# Substitutions in a nanobody against an HPr domain-containing protein

The target was an HPr domain-containing protein from Candidatus Firestonebacteria bacterium.

Target sequence: MLSQEITIVNRLGLHARAAAQLVRMANEYPCDIHLDKDGQVSNAKSVMEVLMLGATAGTSIKVSADGEKEDEALKAIVALFDARFHELE

Starting nanobody, numbered sequentially along the chain: QVQLQESGGGLVQPGGSLTLSCAASGYTGTIGAMGWFRQAPGKENEGVAAIEVSDGSTTYADSVKGRFTISRDNAKDTVYLRMNSLKPEDTAIYYCASIIKDYRTGELDDYWGQGTQVTVSS

This is the structural model for those sequences.
Amino acid sequence: MLSQEITIVNRLGLHARAAAQLVRMANEYPCDIHLDKDGQVSNAKSVMEVLMLGATAGTSIKVSADGEKEDEALKAIVALFDARFHELE
Amino acid sequence: QVQLQESGGGLVQPGGSLTLSCAASGYTGTIGAMGWFRQAPGKENEGVAAIEVSDGSTTYADSVKGRFTISRDNAKDTVYLRMNSLKPEDTAIYYCASIIKDYRTGELDDYWGQGTQVTVSS
Repeated sequence: MLSQEITIVNRLGLHARAAAQLVRMANEYPCDIHLDKDGQVSNAKSVMEVLMLGATAGTSIKVSADGEKEDEALKAIVALFDARFHELE
Repeated sequence: QVQLQESGGGLVQPGGSLTLSCAASGYTGTIGAMGWFRQAPGKENEGVAAIEVSDGSTTYADSVKGRFTISRDNAKDTVYLRMNSLKPEDTAIYYCASIIKDYRTGELDDYWGQGTQVTVSS
């Protein structure tokens, strides 16, 4: 299992469009992927669970990947966060 | 135009019960999931309960497990939140949300209602 803490940098946070991108990326990998916000854990492969985090800009999230291709999955997801989910802000 | 209409909010005493409902209309495509979120004054929006349409599986926030029950009426595209043993801490605006896959584009988007106030006060 690999994990990394990230800070949400896009202005709207894990809103619908961002959550959908995250879930599409996560579903490309066979490993288990979770997001942890202050002890609240969500399956990164479920749009509704990701939305239930209510994560906003400036929030710290721990991303974890456990299983086959966990290193590739974690890197891809962290890059998506760092890219602001391809939003201009 | 997609609309989510919440109803059932109100004022209730601690220990009381309320049932919220949310009807979806005006969408094109398939509803994938529906759920409830809440926002108390001065607090961040938090997820309360969700139901997946495909298999009926449910997810609850720890703070409401055993007290709240989400259910769905497939025939009416309506989701319900039965809230029992209400506490002052449950006071919030409750929002219905739905994940809908657009028939034409295949894209998933979320849609939100306007919210209904729940106040738990003695």

All structures and binding effects described here were computed, and only experiments could confirm them.

## I99→H

The substitution I99→H, in the binder's CDR3 loop, ranked lower than the starting design, which served as the first baseline. The isoleucine had rested against V47 and L51 on a target helix, whereas the histidine variant could not be placed reliably. A polar ring may have been a poor match for that hydrophobic patch.

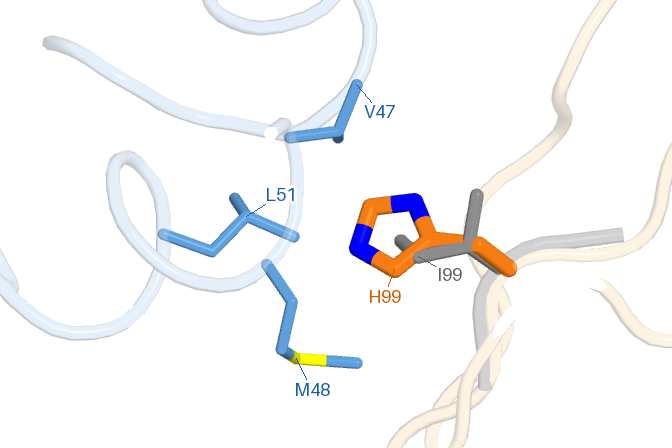
I99→H laid onto the earlier pose near target V47, M48 and L51, with the old side chain gray, the new one orange and target residues blue. Dashes in these pictures mark polar contacts in a single prediction; only those that persist from model to model count as bonds in the text.

## T59→I/I99→T

Pairing T59→I in CDR2 with I99→T was predicted to worsen binding. Binder T59 had contacted target M52, and I99 had met target V47 and L51. No dependable binding geometry emerged. Threonine offers less nonpolar surface than isoleucine, a possible cost at position 99, but this variant did not separate the two substitutions.

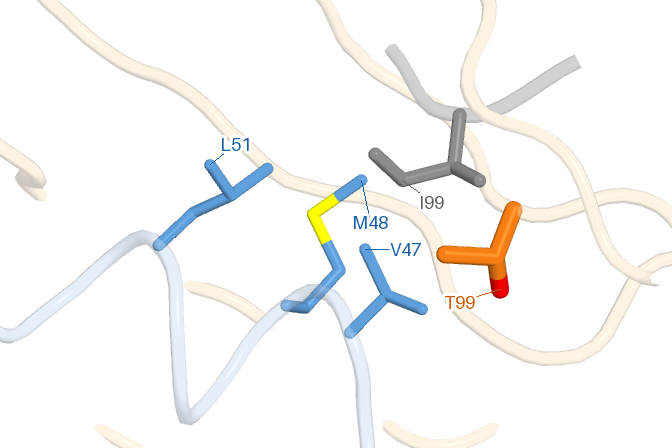
I99→T beside target V47, M48 and L51.

## I99→M/L108→I

The modelled interface deteriorated with I99→M/L108→I, both in CDR3. Binder L108 had only grazed target A20 and V47, while I99 had made the fuller contact. Both replacements were hydrophobic, yet the nanobody's placement became uncertain, suggesting that side-chain shape mattered as well as greasiness.

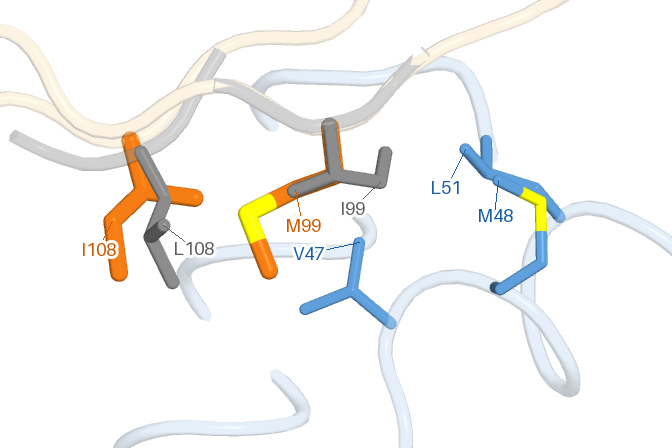
I99→M/L108→I laid onto the earlier pose, with target V47, M48 and L51.

## I99→T/L108→W/D110→N

The CDR3 variant I99→T/L108→W/D110→N ranked lower. It shortened the side chain facing target V47 and L51, put a large ring at a marginal contact, and neutralized the aspartate lying against target A16. Without a trustworthy model of the complex, no single change could be blamed.

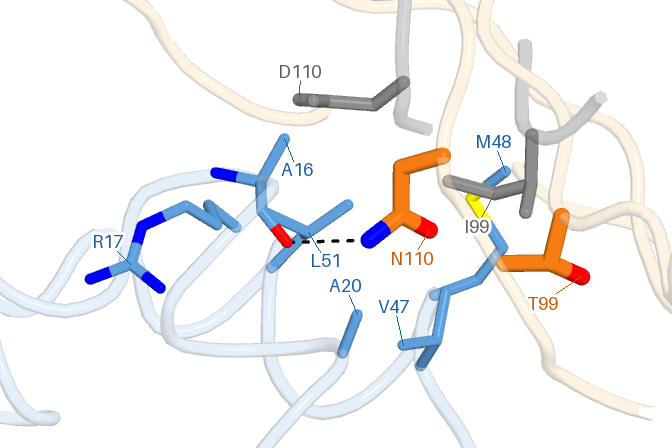
D110→N and I99→T near target A16, R17, V47 and L51.

## M34→F

With M34→F in CDR1, the ranking was essentially unchanged. Methionine and phenylalanine each merely brushed target M48, so the aromatic ring apparently found little to engage. Elsewhere, a salt bridge between binder E44 and target K37 disappeared at no evident net cost. The starting design remained the baseline.

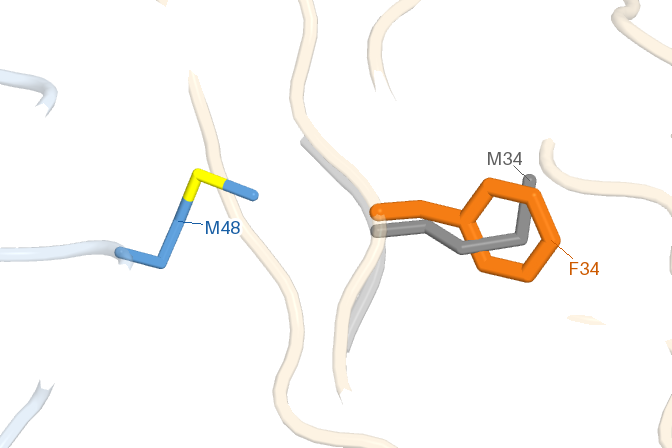
M34→F next to target M48.

## D110→S

The CDR3 variant D110→S was predicted to bind worse. The aspartate had sat against target A16, and with serine the model offered no credible arrangement of the two proteins. Serine is both shorter and uncharged, and the old contact did not reveal which difference mattered.

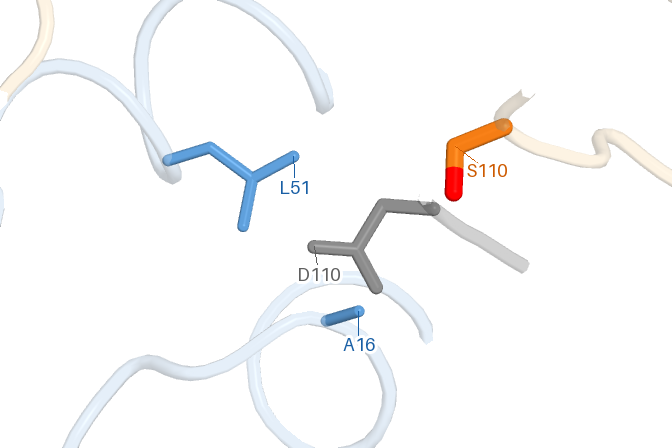
D110→S with target A16 and L51.

## A50→M/T59→Y/D110→I

Combining A50→M/T59→Y/D110→I lowered the ranking. In the baseline, these binder positions had touched target M48, M52 and A16, respectively. The variant's own contacts could not be established. Crowding from two larger CDR2 side chains and loss of the CDR3 carboxylate were both plausible causes.

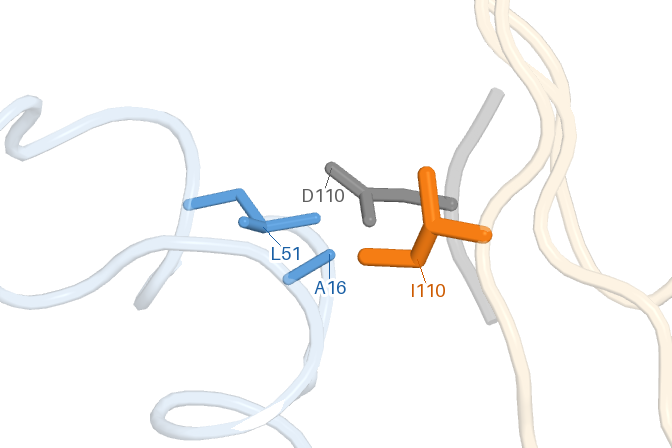
D110→I with target A16 and L51.

## D110→N

On its own, D110→N made the modelled interface deteriorate. Asparagine is close in size to the aspartate that had met target A16, but the complex was no longer predicted with confidence. Together with the serine result, this suggested that the charge or hydrogen-bonding pattern of the carboxylate mattered.

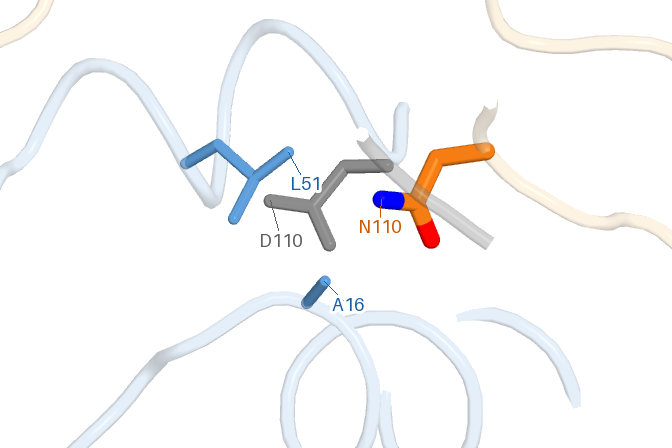
D110→N with target A16 and L51.

## T59→I

On its own, T59→I made the modelled interface improve. Threonine at this CDR2 position had contacted target M52, whereas isoleucine reached M48, E49 and M52 along the target helix. The larger nonpolar side chain probably covered the two methionines more fully.

This variant became the baseline. Its result also pointed to I99→T as the likely liability in the earlier pairing.

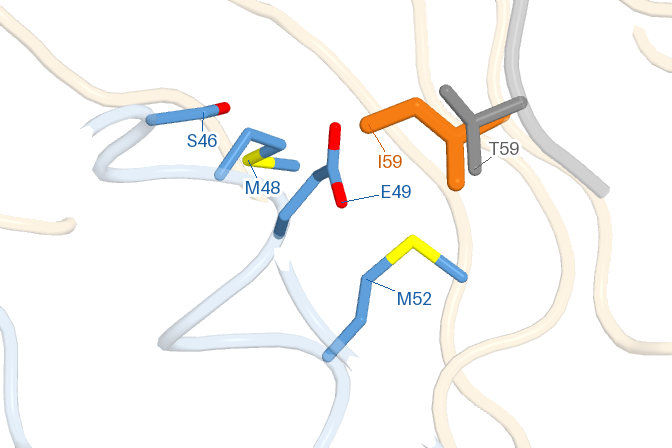
T59→I beside target S46, M48, E49 and M52.

## D109→H

Adding D109→H in CDR3 gave a variant that ranked below the new baseline. The aspartate had formed a salt bridge with target R17, while histidine made only a glancing contact with target A16. Losing that charge pair was the likely cost in this binding orientation.

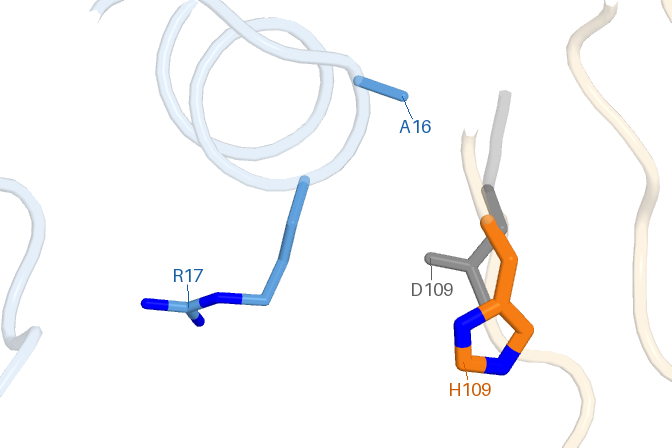
D109→H near target A16 and R17.

## I99→N

Predicted binding worsened with I99→N. In the baseline carrying I59, binder I99 had leaned on target M48 and L51, and the asparagine variant had no reliable placement. Like the earlier replacements at this position, it suggested that the existing orientation depended on the fit of isoleucine against the helix.

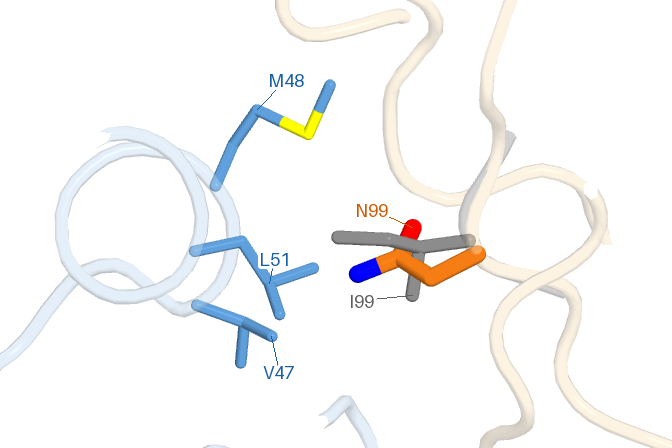
I99→N laid onto the earlier pose, with target V47, M48 and L51.

## I59→T/I99→N/D109→H

The combination I59→T/I99→N/D109→H ranked higher and became the baseline. The nanobody shifted on the target. Where binder I99 had met target M48 and L51, N99 hydrogen-bonded to target S46 and E49 and lay against S46 and M48. The restored binder T59 contacted target strand residue Q40 instead of the helix, and H109 had no consistent partner to replace target R17.

The shift reached unchanged residues too. Binder A50 moved from target M48 to M52, binder A97 gained contact with M48, and binder E52 came close to the similarly charged target E49. Binder E44 lost its salt bridge to target K37, and binder D110 lost a hydrogen bond to the backbone of target A16.

Each CDR3 substitution had ranked lower alone, and I59→T undid an earlier gain. Together they apparently favored a different orientation, in which the asparagine amide had polar partners. Adding up the individual effects would have missed this.

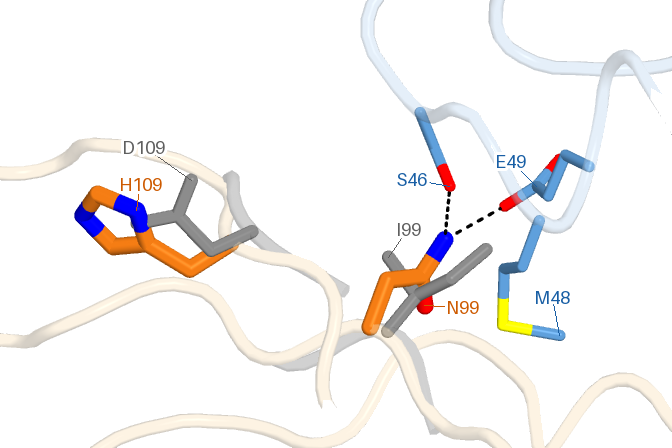
I99→N and D109→H near target S46, M48 and E49, with the old binder laid onto the new pose.

## A50→G/S98→T/D110→E

The modelled interface deteriorated sharply with A50→G/S98→T/D110→E. Binder A50 had contacted target M52, and S98 had skimmed target M48. Binder D110 had nestled against target S46, V47 and M48, hydrogen-bonding to S46 and to the backbone of the other two.

A carboxylate suits such a site because the start of a helix exposes backbone NH groups. Glutamate's extra carbon may have spoiled that geometry, but the variant could not be positioned reliably, and the other substitutions may have contributed.

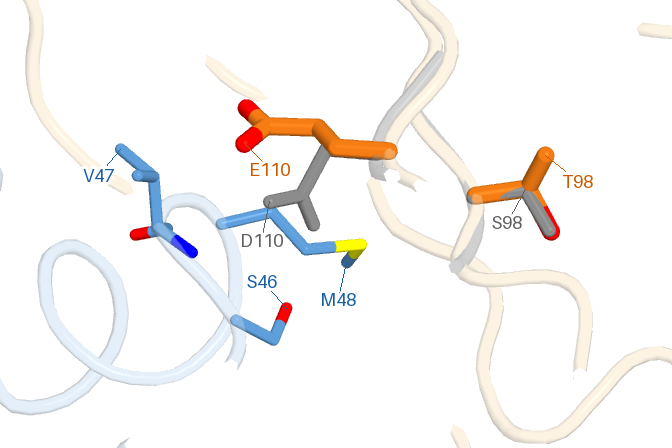
D110→E and S98→T laid onto the earlier pose, with target S46, V47 and M48.

## G35→V/N99→G/L108→F

The variant G35→V/N99→G/L108→F was predicted to bind far worse. Binder G35, in CDR1, had lightly touched target M48, and L108 had skirted target N43, K45 and S46. Glycine at position 99 removed the amide that had bonded to target S46 and E49. That loss or the added bulk elsewhere could explain the decline, but no convincing complex was available to distinguish them.

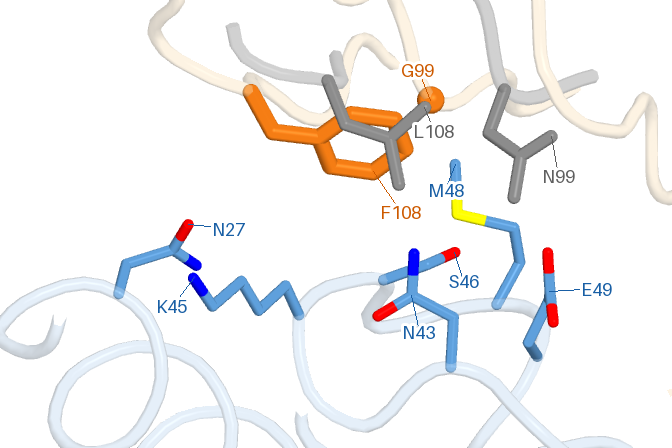
N99→G and L108→F near target N43, K45, S46, M48 and E49.

## E52→K/K101→R

The variant E52→K/K101→R was predicted to bind far better. In CDR2, binder E52 had held a negative charge near target E49, whereas lysine hydrogen-bonded to the backbone of target strand residue V41. In CDR3, K101 had lacked a stable contact, and arginine only just reached target N43.

Relief of charge repulsion plus the new hydrogen bond offered a plausible explanation, although neither substitution was tested alone. Both were carried into the baseline.

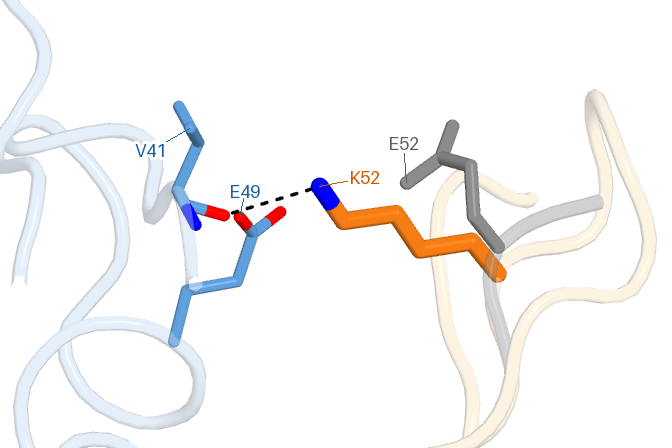
E52→K with target V41 and E49.

## A50→Y

Introducing A50→Y in CDR2 lowered the ranking. Alanine had contacted target M52, and tyrosine spread across target M48, E49 and M52. However, binder framework residue W112 lost its contact with target L51. The bulky ring may have gained local contact by disturbing the fit farther along the interface.

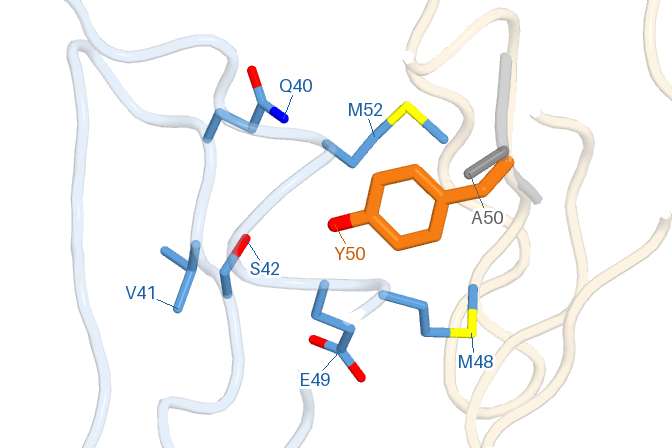
A50→Y among target Q40, V41, M48, E49 and M52.

## A97→T/L108→V

The CDR3 pair A97→T/L108→V ranked far lower. Threonine kept alanine's contact with target M48, but where leucine had rested on target N43, the shorter valine only grazed N43, K45 and S46. Binder W112 again lost target L51.

New contacts from binder A33 to target M48 and E49, and from binder T59 to target M52, did not compensate. A looser fit around CDR3 was possible, though the contacts did not fully explain so large a drop.

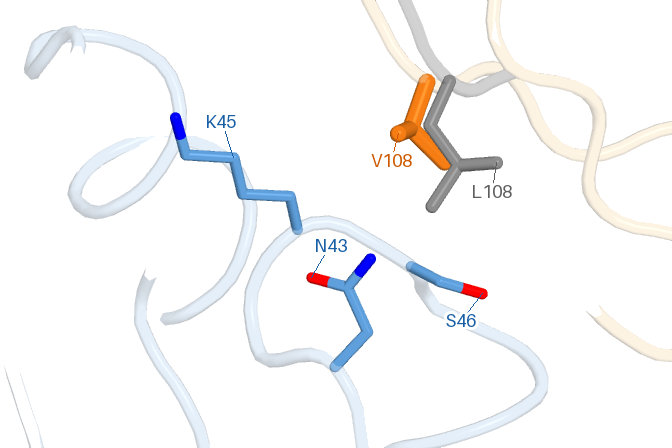
L108→V beside target N43, K45 and S46.

## A33→I/D110→N

With A33→I/D110→N, the modelled interface deteriorated greatly. In CDR1, isoleucine pressed against target M48 and E49, which alanine had scarcely reached. Binder N110 touched target M48 but lacked the aspartate's hydrogen bonds to target S46 and the V47 and M48 backbone.

Binder N99 also lost its packing against target S46 and M48, and L108 lost target N43. Meanwhile, binder T59 gained target M52, and the backbone of binder Y60 bonded to target Q40. Disruption of the D110 network would fit the other results at that position, but a contribution from A33→I could not be excluded.

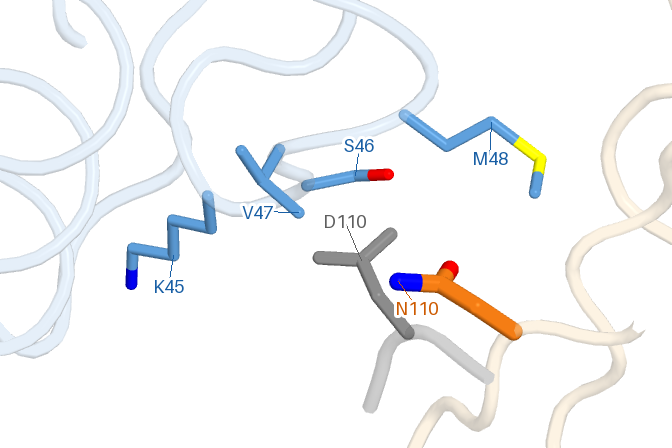
D110→N with target K45, S46, V47 and M48.

## The final design and what this target wants

The best design carried E52→K/I99→N/K101→R/D109→H, with position 59 back at its original threonine. It ranked far higher than the starting nanobody, and its interface was predicted with confidence.

Final sequence: QVQLQESGGGLVQPGGSLTLSCAASGYTGTIGAMGWFRQAPGKENEGVAAIKVSDGSTTYADSVKGRFTISRDNAKDTVYLRMNSLKPEDTAIYYCASNIRDYRTGELHDYWGQGTQVTVSS

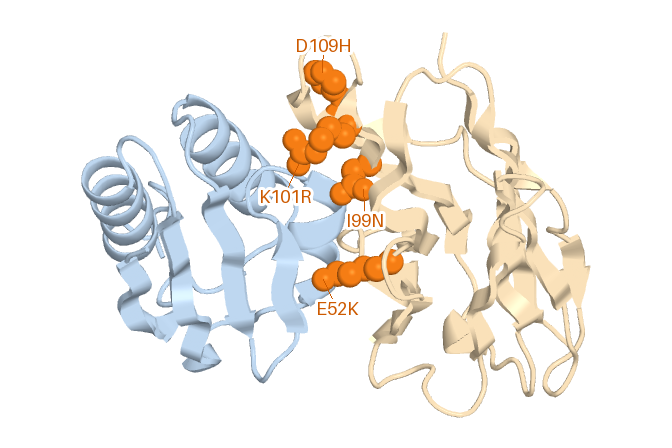
The whole final complex, with the target pale blue, the binder pale orange and side chains that differ from the start as orange spheres.

The predictions favored hydrophobic cover for the target helix bearing M48, L51 and M52. Binder framework aromatics F37 and W112 supplied it, alongside small side chains at A50 and A97. Around the edge, binder L108 met target N43, T59 met target Q40, and E44 met target H15.

At the start of that helix, the predictions favored precise polar contacts: aspartate at binder position 110 for target S46 and the V47 and M48 backbone, and asparagine at 99 for target S46 and E49. That asparagine was favored only in combination with T59 and H109, in the shifted orientation. Near target E49 and V41, lysine at binder position 52, introduced together with R101, was preferred to glutamate.

The models argued against replacing binder D110, putting a bulky ring at position 50, or leaving a negative charge beside target E49. Variants that changed binder A97, N99 or L108 also ranked lower, although always with other substitutions present. Extra hydrophobic contact did not improve predicted binding when it came at the expense of the hydrogen bonds around target S46 or the fit of binder W112 against target L51.